# Minibinder design against a bacterial Cupin type-2 domain-containing protein

Target sequence: MDRPPADTARRYSIADFEQIAGVPCPCGMARRAFQDVPEFPATVHVTSITADAKLHYHKRLTETYYFLECAEGARMQLDDEILPVKPGLCIMIPPGVRHRAIGEMKVLIVALPKFDPSDEWLD

Starting minibinder: NVTEAEIQARVDELVARYRDDEAIQRLVKNAALVADSPSGDLAIDYYYAQAAPEMPPEDREILAELRRLLAEWRRQQ

Predicted complex (target, then binder):
Amino acid sequence: MDRPPADTARRYSIADFEQIAGVPCPCGMARRAFQDVPEFPATVHVTSITADAKLHYHKRLTETYYFLECAEGARMQLDDEILPVKPGLCIMIPPGVRHRAIGEMKVLIVALPKFDPSDEWLD
Amino acid sequence: NVTEAEIQARVDELVARYRDDEAIQRLVKNAALVADSPSGDLAIDYYYAQAAPEMPPEDREILAELRRLLAEWRRQQ
């Protein structure tokens, strides 16, 4: 029984983040979807942040955070501003804006263009 | 005890070997820059894992030594 290739039979892509293996990232664990969908210009991440991150920025990437879960006292630093965060808050962080997560949280992150670990600047 | 000069020497060695690959240079520099952060152990291992697959075995040994020096330096702090 022949199955059509997934590319020709399906006009959408599905990611179940419960079934995506977590990979380490600088401040926790990330689950990354759609890296392998070349016509999609971005990647979608669900990231569990378990340690305070170091302040950094991107030269090419825009990262958009949508907060799914926030521990008490969770905050985001954006340049010189520190903001409390809560589930449902959405922050779009364009290139050049220094940022870091403070405290524990679970966030959906859209990286545009696709995630590139070498586009991370700490100095 | 591990010194910042010993760490910088390994970073400089890798940067020189990869003069034409700015992505690998950035990953190596970031491994050292994150070493003083609260999540430094995790972050060092992250940048190691990103850079190592792009390297032949002899370069991976230098990167592994940098990783060990960074871990030891963190323990001294």
């Amino acid at each position: 029984m022949d199955r059509p290739p997934a590319d020709t039979a399906r006009r959408y892509s599905i990611a179940d983040f419960e079934q995506i293996a977590g990979v380490p990232c600088p401040c926790g664990m990330a689950r990354r979807a759609f890296q392998d969908v070349p016509e999609f210009p971005a990647t979608v991440h669900v990231t569990s942040i378990t340690a305070d991150a170091k302040l950094h920025y991107h030269k090419r990437l825009t990262e958009t955070y949508y907060f799914l879960e926030c521990a008490e006292g969770a905050r985001m630093q954006l340049d010189d501003e520190i903001l409390p965060v809560k589930p449902g808050l959405c922050i779009m962080i364009p290139p050049g804006v220094r940022h870091r997560a403070i405290g524990e949280m679970k966030v959906l992150i859209v990286a545009l263009p696709k995630f590139d670990p070498s586009d991370e600047w700490l100095d | 005890n591990v010194t910042e000069a010993e760490i910088q020497a390994r970073v400089d060695e890798l940067v020189a070997r990869y003069r034409d690959d700015e992505a690998i240079q950035r990953l190596v520099k970031n491994a050292a820059l994150v070493a003083d952060s609260p999540s430094g152990d995790l972050a060092i291992d992250y940048y190691y894992a990103q850079a190592a697959p792009e390297m032949p075995p002899e370069d991976r040994e230098i990167l592994a030594e940098l990783r060990r020096l960074l871990a030891e330096w963190r323990r001294q702090q």

Every structure and change in binding described here is a computer prediction for that variant, not a measurement.

## Helix 3 and its flanking loops

Round 1 combines Ser39Asp and Glu54Arg, which are predicted to leave the design a poorer binder than the starting sequence. Ser39, in the binder's loop before helix 3, hydrogen bonds to the backbone of target Pro26. Asp39 loses that bond and only grazes target Pro26 and Ala51. In helix 3, Glu54 has no stable contact, and Arg54 merely brushes target Asp116 and Pro117. The binder also loses Leu33's backbone hydrogen bond to target Lys54 and Tyr47's packing against target Pro26. Replacing a hydroxyl with a carboxylate that cannot donate a hydrogen bond may be the problem, but the two mutations are not separated.

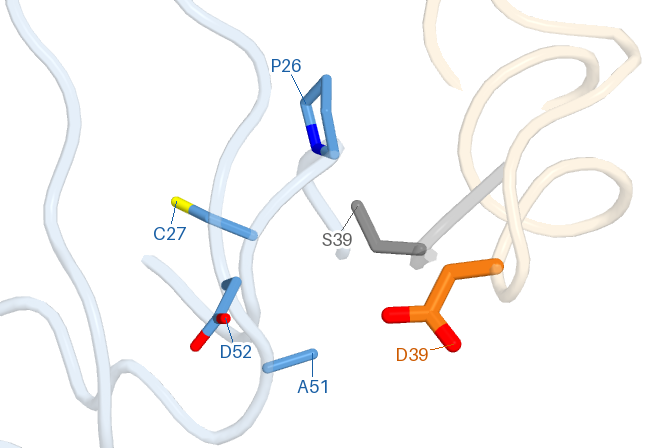
Ser39Asp beside target Pro26, Cys27, Ala51 and Asp52, with the old side chain in gray, the new one in orange and target residues in blue. In every panel, a dashed line is a polar contact in that particular model; the text counts only contacts that most of the models share.

Round 2 pairs Asp41Glu with Pro56Thr and gives about the same predicted affinity as the parent sequence. Binder position 41 is in helix 3 and position 56 is in the loop after it. Neither holds a contact with the target before or after mutation, which fits the neutral result. The parent sequence stays as it is.

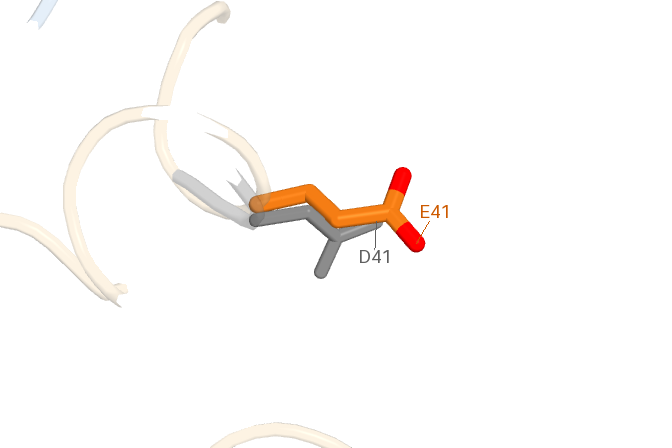
Asp41Glu, with no target residue near enough to draw.

## Helix 2 and the surrounding scaffold

Round 3 tests Asn30Phe, and predicted affinity worsens sharply. In binder helix 2, Asn30 hydrogen bonds to the backbone of target Glu120 and packs against Leu122. The variant cannot be placed reliably on the target. Phenylalanine is much larger and has no polar side-chain group, so this site probably needs a compact residue that can pair with the target's backbone.

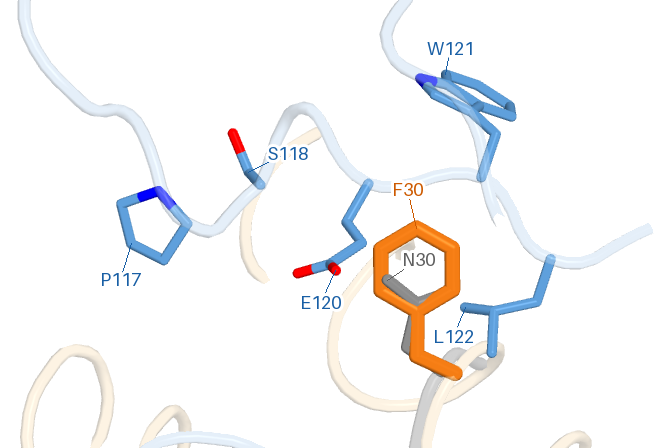
Asn30Phe overlaid on the parent's pose, near target Pro117, Ser118, Glu120, Trp121 and Leu122.

In round 4, Pro56Thr with Ala71Leu is predicted to be strongly unfavorable for binding. Neither the binder's loop residue Pro56 nor Ala71 in helix 4 has a lasting target contact, yet the variant has no dependable docking position. The contacts do not explain this. Since Pro56Thr was tolerated in round 2, the larger leucine may be disturbing the binder's own helix packing, though it is not tested alone.

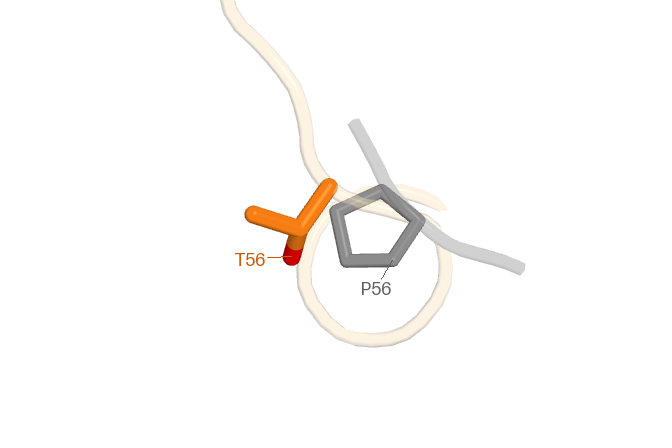
Pro56Thr, with no target residue within drawing range.

Round 5 introduces Leu27Arg and Tyr46Asp, predicted to make a far poorer binder than the parent sequence. Binder Leu27 in helix 2 rests on target Pro117 and Ser118, while Tyr46 in helix 3 rests on target Cys25 and Pro26. With both changed, the bound arrangement becomes uncertain. Each mutation puts a charge where an uncharged side chain covers a proline, so either could be responsible.

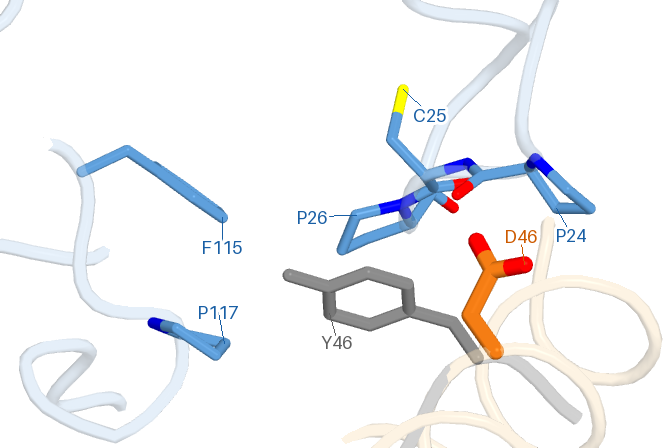
Tyr46Asp overlaid on the parent's pose, near target Pro24, Cys25, Pro26, Phe115 and Pro117.

Round 6, Arg26Val with Leu27Met, brings a large predicted loss of affinity. Binder Arg26, in helix 2, packs against target Ser118 and Trp121 and forms a salt bridge with Asp123. No reliable complex emerges for the variant. Valine cannot form that bridge, and methionine is more flexible than the leucine it replaces against target Pro117, but this round cannot divide the effect between them.

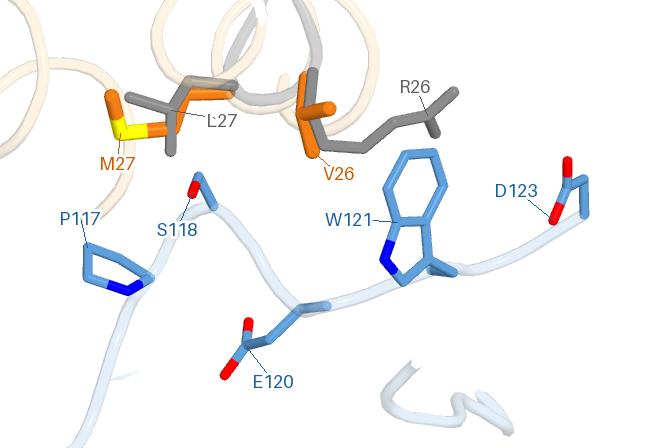
Arg26Val and Leu27Met beside target Pro117, Ser118, Glu120, Trp121 and Asp123.

## Around target Lys54 and Pro117

Round 7 tests Ser37Ala with Gln50Tyr, and predicted affinity improves. In the binder's loop, Ala37 packs against target Lys54 just as serine did. In helix 3, Gln50 packs only on target Pro117, whereas Tyr50 also reaches Phe115. Nearby, binder Tyr46 gains packing and a hydrogen bond with target Glu120, while Tyr47 loses its packing on target Pro26. An aromatic ring suits a surface of phenylalanine and proline, making Tyr50 a plausible source of the gain, although neither mutation is isolated. Both enter the parent sequence.

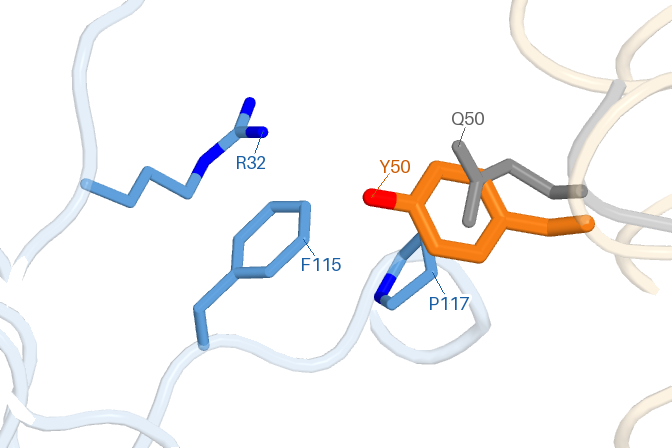
Gln50Tyr beside target Arg32, Phe115 and Pro117.

In round 8, Leu33Ala is predicted to be unfavorable for binding. Binder Leu33, in helix 2, packs against target Leu122 and Asp123 and makes a backbone hydrogen bond to target Lys54. Alanine keeps the backbone bond but loses the packing. Binder Val34 picks up contact with target Leu122, but the salt bridge from binder Arg26 to target Asp123 disappears. Leucine's nonpolar bulk may help hold this end of the target in position for that bridge.

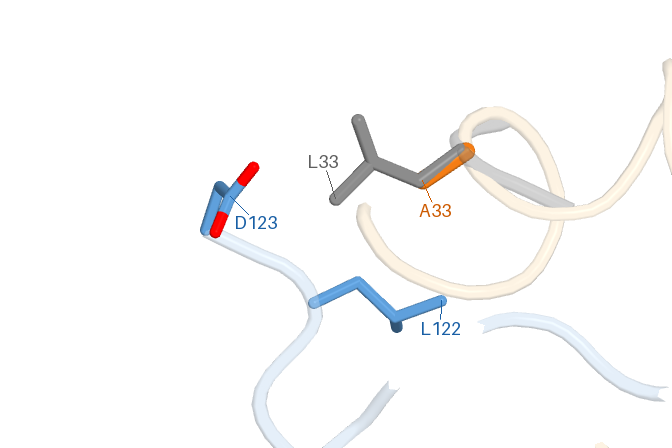
Leu33Ala beside target Leu122 and Asp123.

Round 9 combines Asp36Asn and Tyr46Ile, predicted to leave a much poorer binder than the parent sequence. The binder's loop residue Asp36 forms a salt bridge with target Lys54. Binder Tyr46 now lies against target Cys25, Pro26, Phe115, Pro117 and Glu120, and hydrogen bonds to Glu120. The variant has no trustworthy placement. Asparagine removes the charge and isoleucine removes both ring and hydroxyl, and either change might unseat the binder.

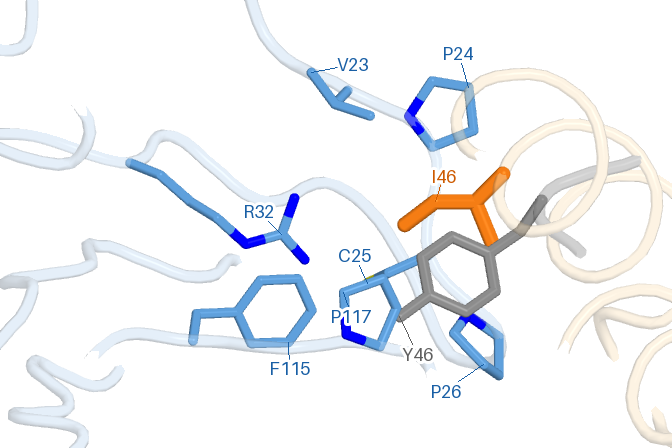
Tyr46Ile among target Val23, Pro24, Cys25, Pro26, Arg32, Phe115 and Pro117.

Round 10, Leu33Glu, gives a large predicted loss of affinity. Binder Glu33 retains the backbone bond to target Lys54 and packing on Leu122, but no longer packs on Asp123. Binder Arg26 again loses its salt bridge, and packing is lost between binder Leu42 and target Gly28 and between binder Tyr46 and target Glu120. Alanine and glutamate both fall short of leucine's hydrophobic surface, and glutamate probably adds repulsion from the acidic Asp123.

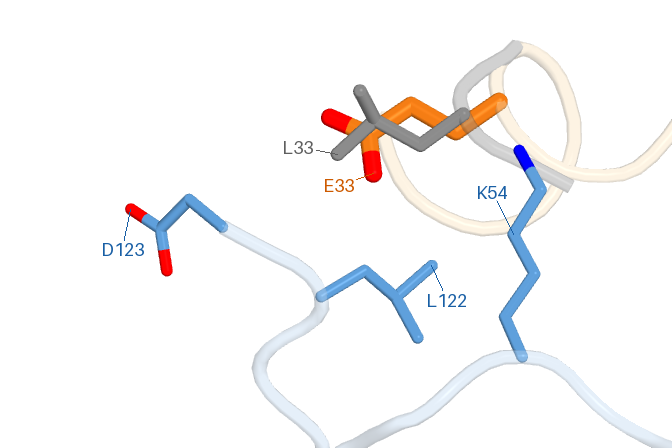
Leu33Glu beside target Lys54, Leu122 and Asp123.

## The helix 2 rim and the loop after helix 3

Round 11 tests Pro56Thr alone, and predicted affinity improves. Neither proline nor threonine at this binder loop position has a stable target contact, so the contacts offer no explanation. Removing proline's backbone constraint might let the helices settle differently. The same mutation gave no gain in rounds 2 and 4, where it had companions and a different parent. Thr56 is carried forward.

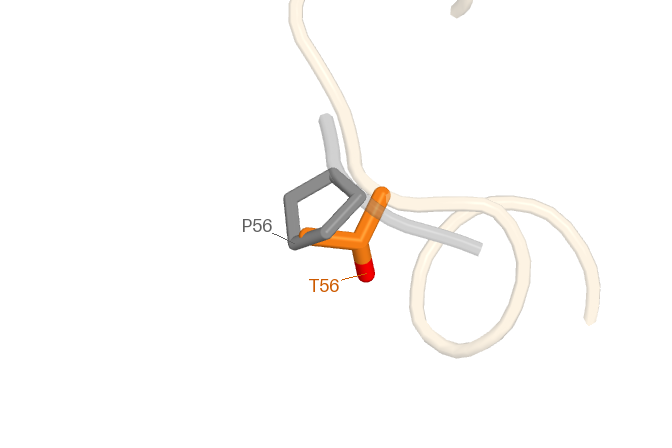
Pro56Thr, with no target residue close enough to show.

In round 12, Arg26Val alone is predicted to be strongly unfavorable for binding. Binder Val26 still packs against target Ser118 and Trp121, but the salt bridge to Asp123 is gone. This suggests that packing is not enough here and that arginine's reach and positive charge matter. The valine could also account for the result of round 6 without any contribution from Leu27Met.

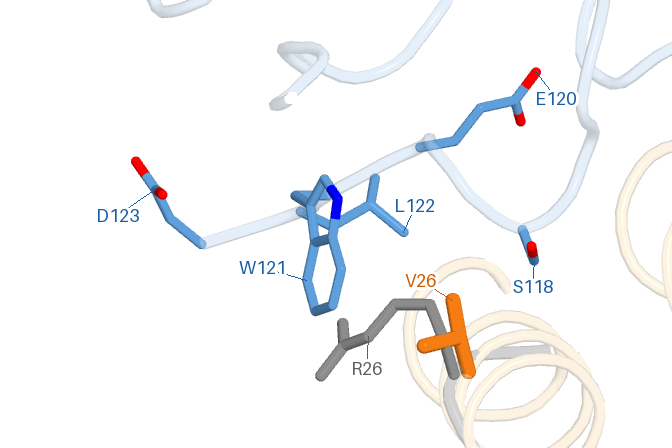
Arg26Val beside target Ser118, Glu120, Trp121, Leu122 and Asp123.

Round 13 introduces Ala23Val, predicted to make a far poorer binder than the parent sequence. In binder helix 2, Ala23 only skims target Ser118, while valine packs against it. The added contact does not explain the loss. A branched side chain may crowd this edge, and valine is also less suited to a helix than alanine.

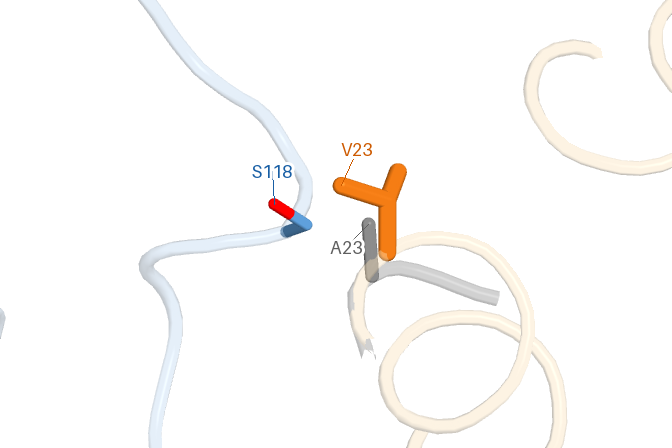
Ala23Val beside target Ser118.

## The aromatic patch and its neighbors

Round 14, Ala37Val with Tyr46Phe, brings a large predicted loss of affinity. Binder Ala37 packs against target Lys54, and binder Tyr46 spans the target's Pro26 and Pro117 loops while bonding to Glu120. The variant's position on the target is unresolved. Phenylalanine keeps the ring but lacks the hydroxyl, which hints that the hydrogen bond matters. Valine could equally be too bulky for the binder's loop.

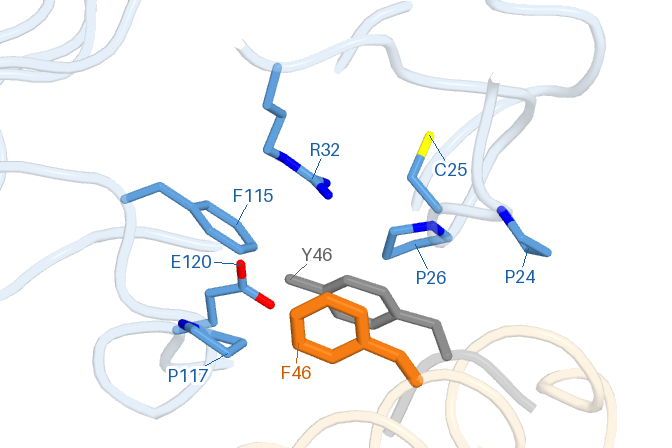
Tyr46Phe overlaid on the parent's pose, near target Cys25, Pro26, Arg32, Phe115, Pro117 and Glu120.

Round 15 tests Arg26Phe, and predicted affinity worsens greatly. Binder Arg26 lies along target Ser118 and Trp121, but a ring in its place yields no convincing complex. Like valine, phenylalanine cannot form the salt bridge to target Asp123. With both a small and a large nonpolar residue faring badly, the missing charge is the likeliest shared cause.

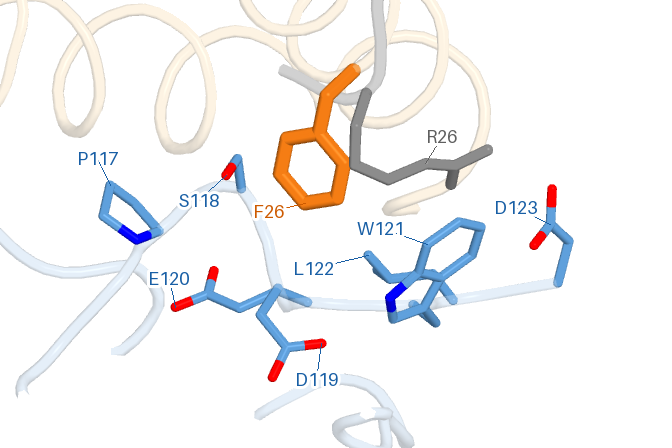
Arg26Phe overlaid on the parent's pose, near target Ser118, Glu120, Trp121, Leu122 and Asp123.

In round 16, Ala43Tyr is predicted to be strongly unfavorable for binding. Binder Ala43, in helix 3, packs against target Pro26. Tyrosine keeps that contact and adds a hydrogen bond to the backbone of target Lys54, but binder Tyr46 loses its packing on target Glu120. The large ring may wedge into a space better suited to a methyl group, at a cost the new bond does not repay.

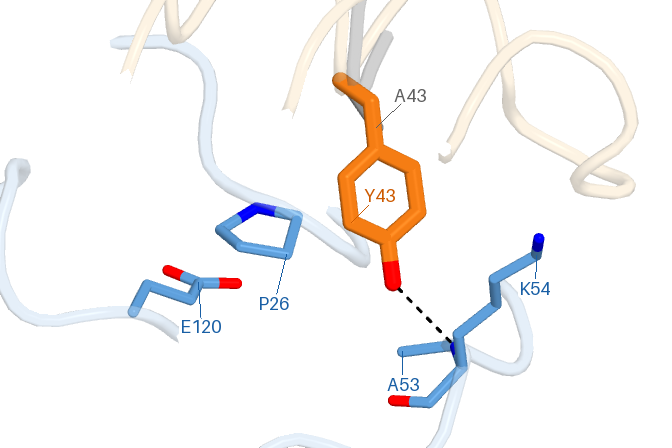
Ala43Tyr beside target Pro26, Ala53, Lys54 and Glu120.

Round 17 combines Tyr46Phe and Tyr50Asp, predicted to leave a much poorer binder than the parent sequence. In this parent, binder Tyr50 packs on target Phe115 and Pro117 and also hydrogen bonds to Arg32, on a target strand. The variant cannot be docked with any certainty. Aspartate could in principle pair with arginine, but it is short and gives up the ring's packing, while Phe46 cannot keep the bond to target Glu120. Their separate effects are unknown.

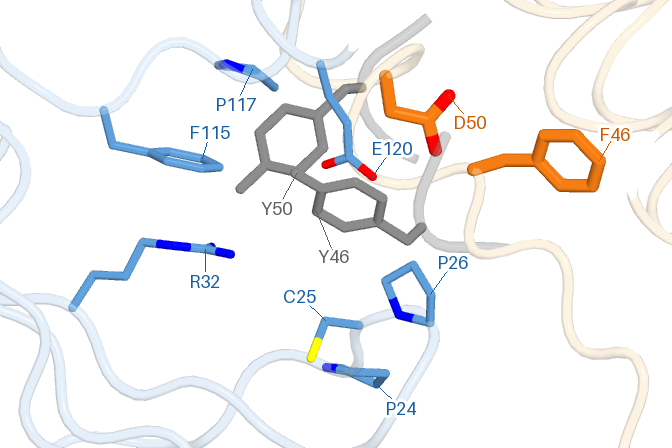
Tyr46Phe and Tyr50Asp among target Cys25, Pro26, Arg32, Phe115, Pro117 and Glu120.

## What the target wants from a binder

The best design is the round 11 sequence, carrying Ser37Ala, Gln50Tyr and Pro56Thr. It is predicted to bind far better than the start, with a confidently modelled interface.

Final minibinder: NVTEAEIQARVDELVARYRDDEAIQRLVKNAALVADAPSGDLAIDYYYAYAAPEMTPEDREILAELRRLLAEWRRQQ

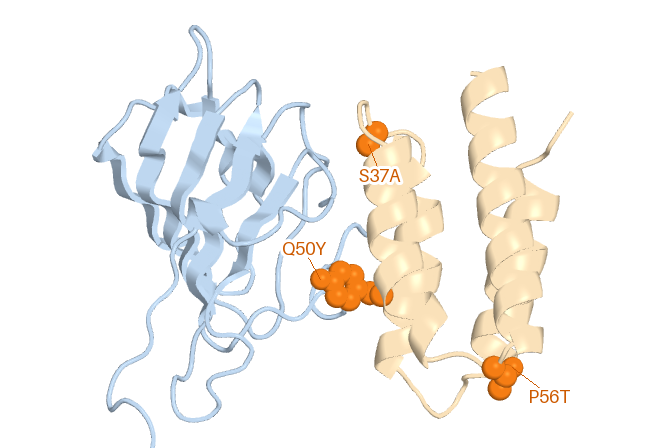
The whole final complex, with the target in pale blue, the binder in pale orange and side chains that differ from the start as orange spheres.

The predictions favor a binder that holds the target's loops from Phe115 to Asp123 and around Pro26 and Lys54. On binder helix 2, the clearest preferences are a long, positive Arg26 for target Asp123, a compact, polar Asn30 for the Glu120 backbone, and a hydrophobic Leu33 against Leu122. Binder Leu27 and Val34 add nonpolar packing.

On binder helix 3, the favored design uses Tyr46 and Tyr50 to cover target Phe115 and Pro117, with hydrogen bonds from Tyr46 and Tyr47 to target Glu120 and from Tyr50 to target Arg32. In the preceding loop, Asp36 and a small Ala37 meet target Lys54, and Ser39 bonds to the target's Pro26 backbone. Binder positions 27, 36, 37, 39, 46 and 50 are changed only in pairs, so their individual needs are less certain. Thr56 is favored in this background despite lying off the interface.

The predictions argue against nonpolar replacements for binder Arg26, a bulky ring at position 30, a shortened or acidic side chain at 33, and enlarging Ala23 or Ala43, even when the larger residue adds a contact.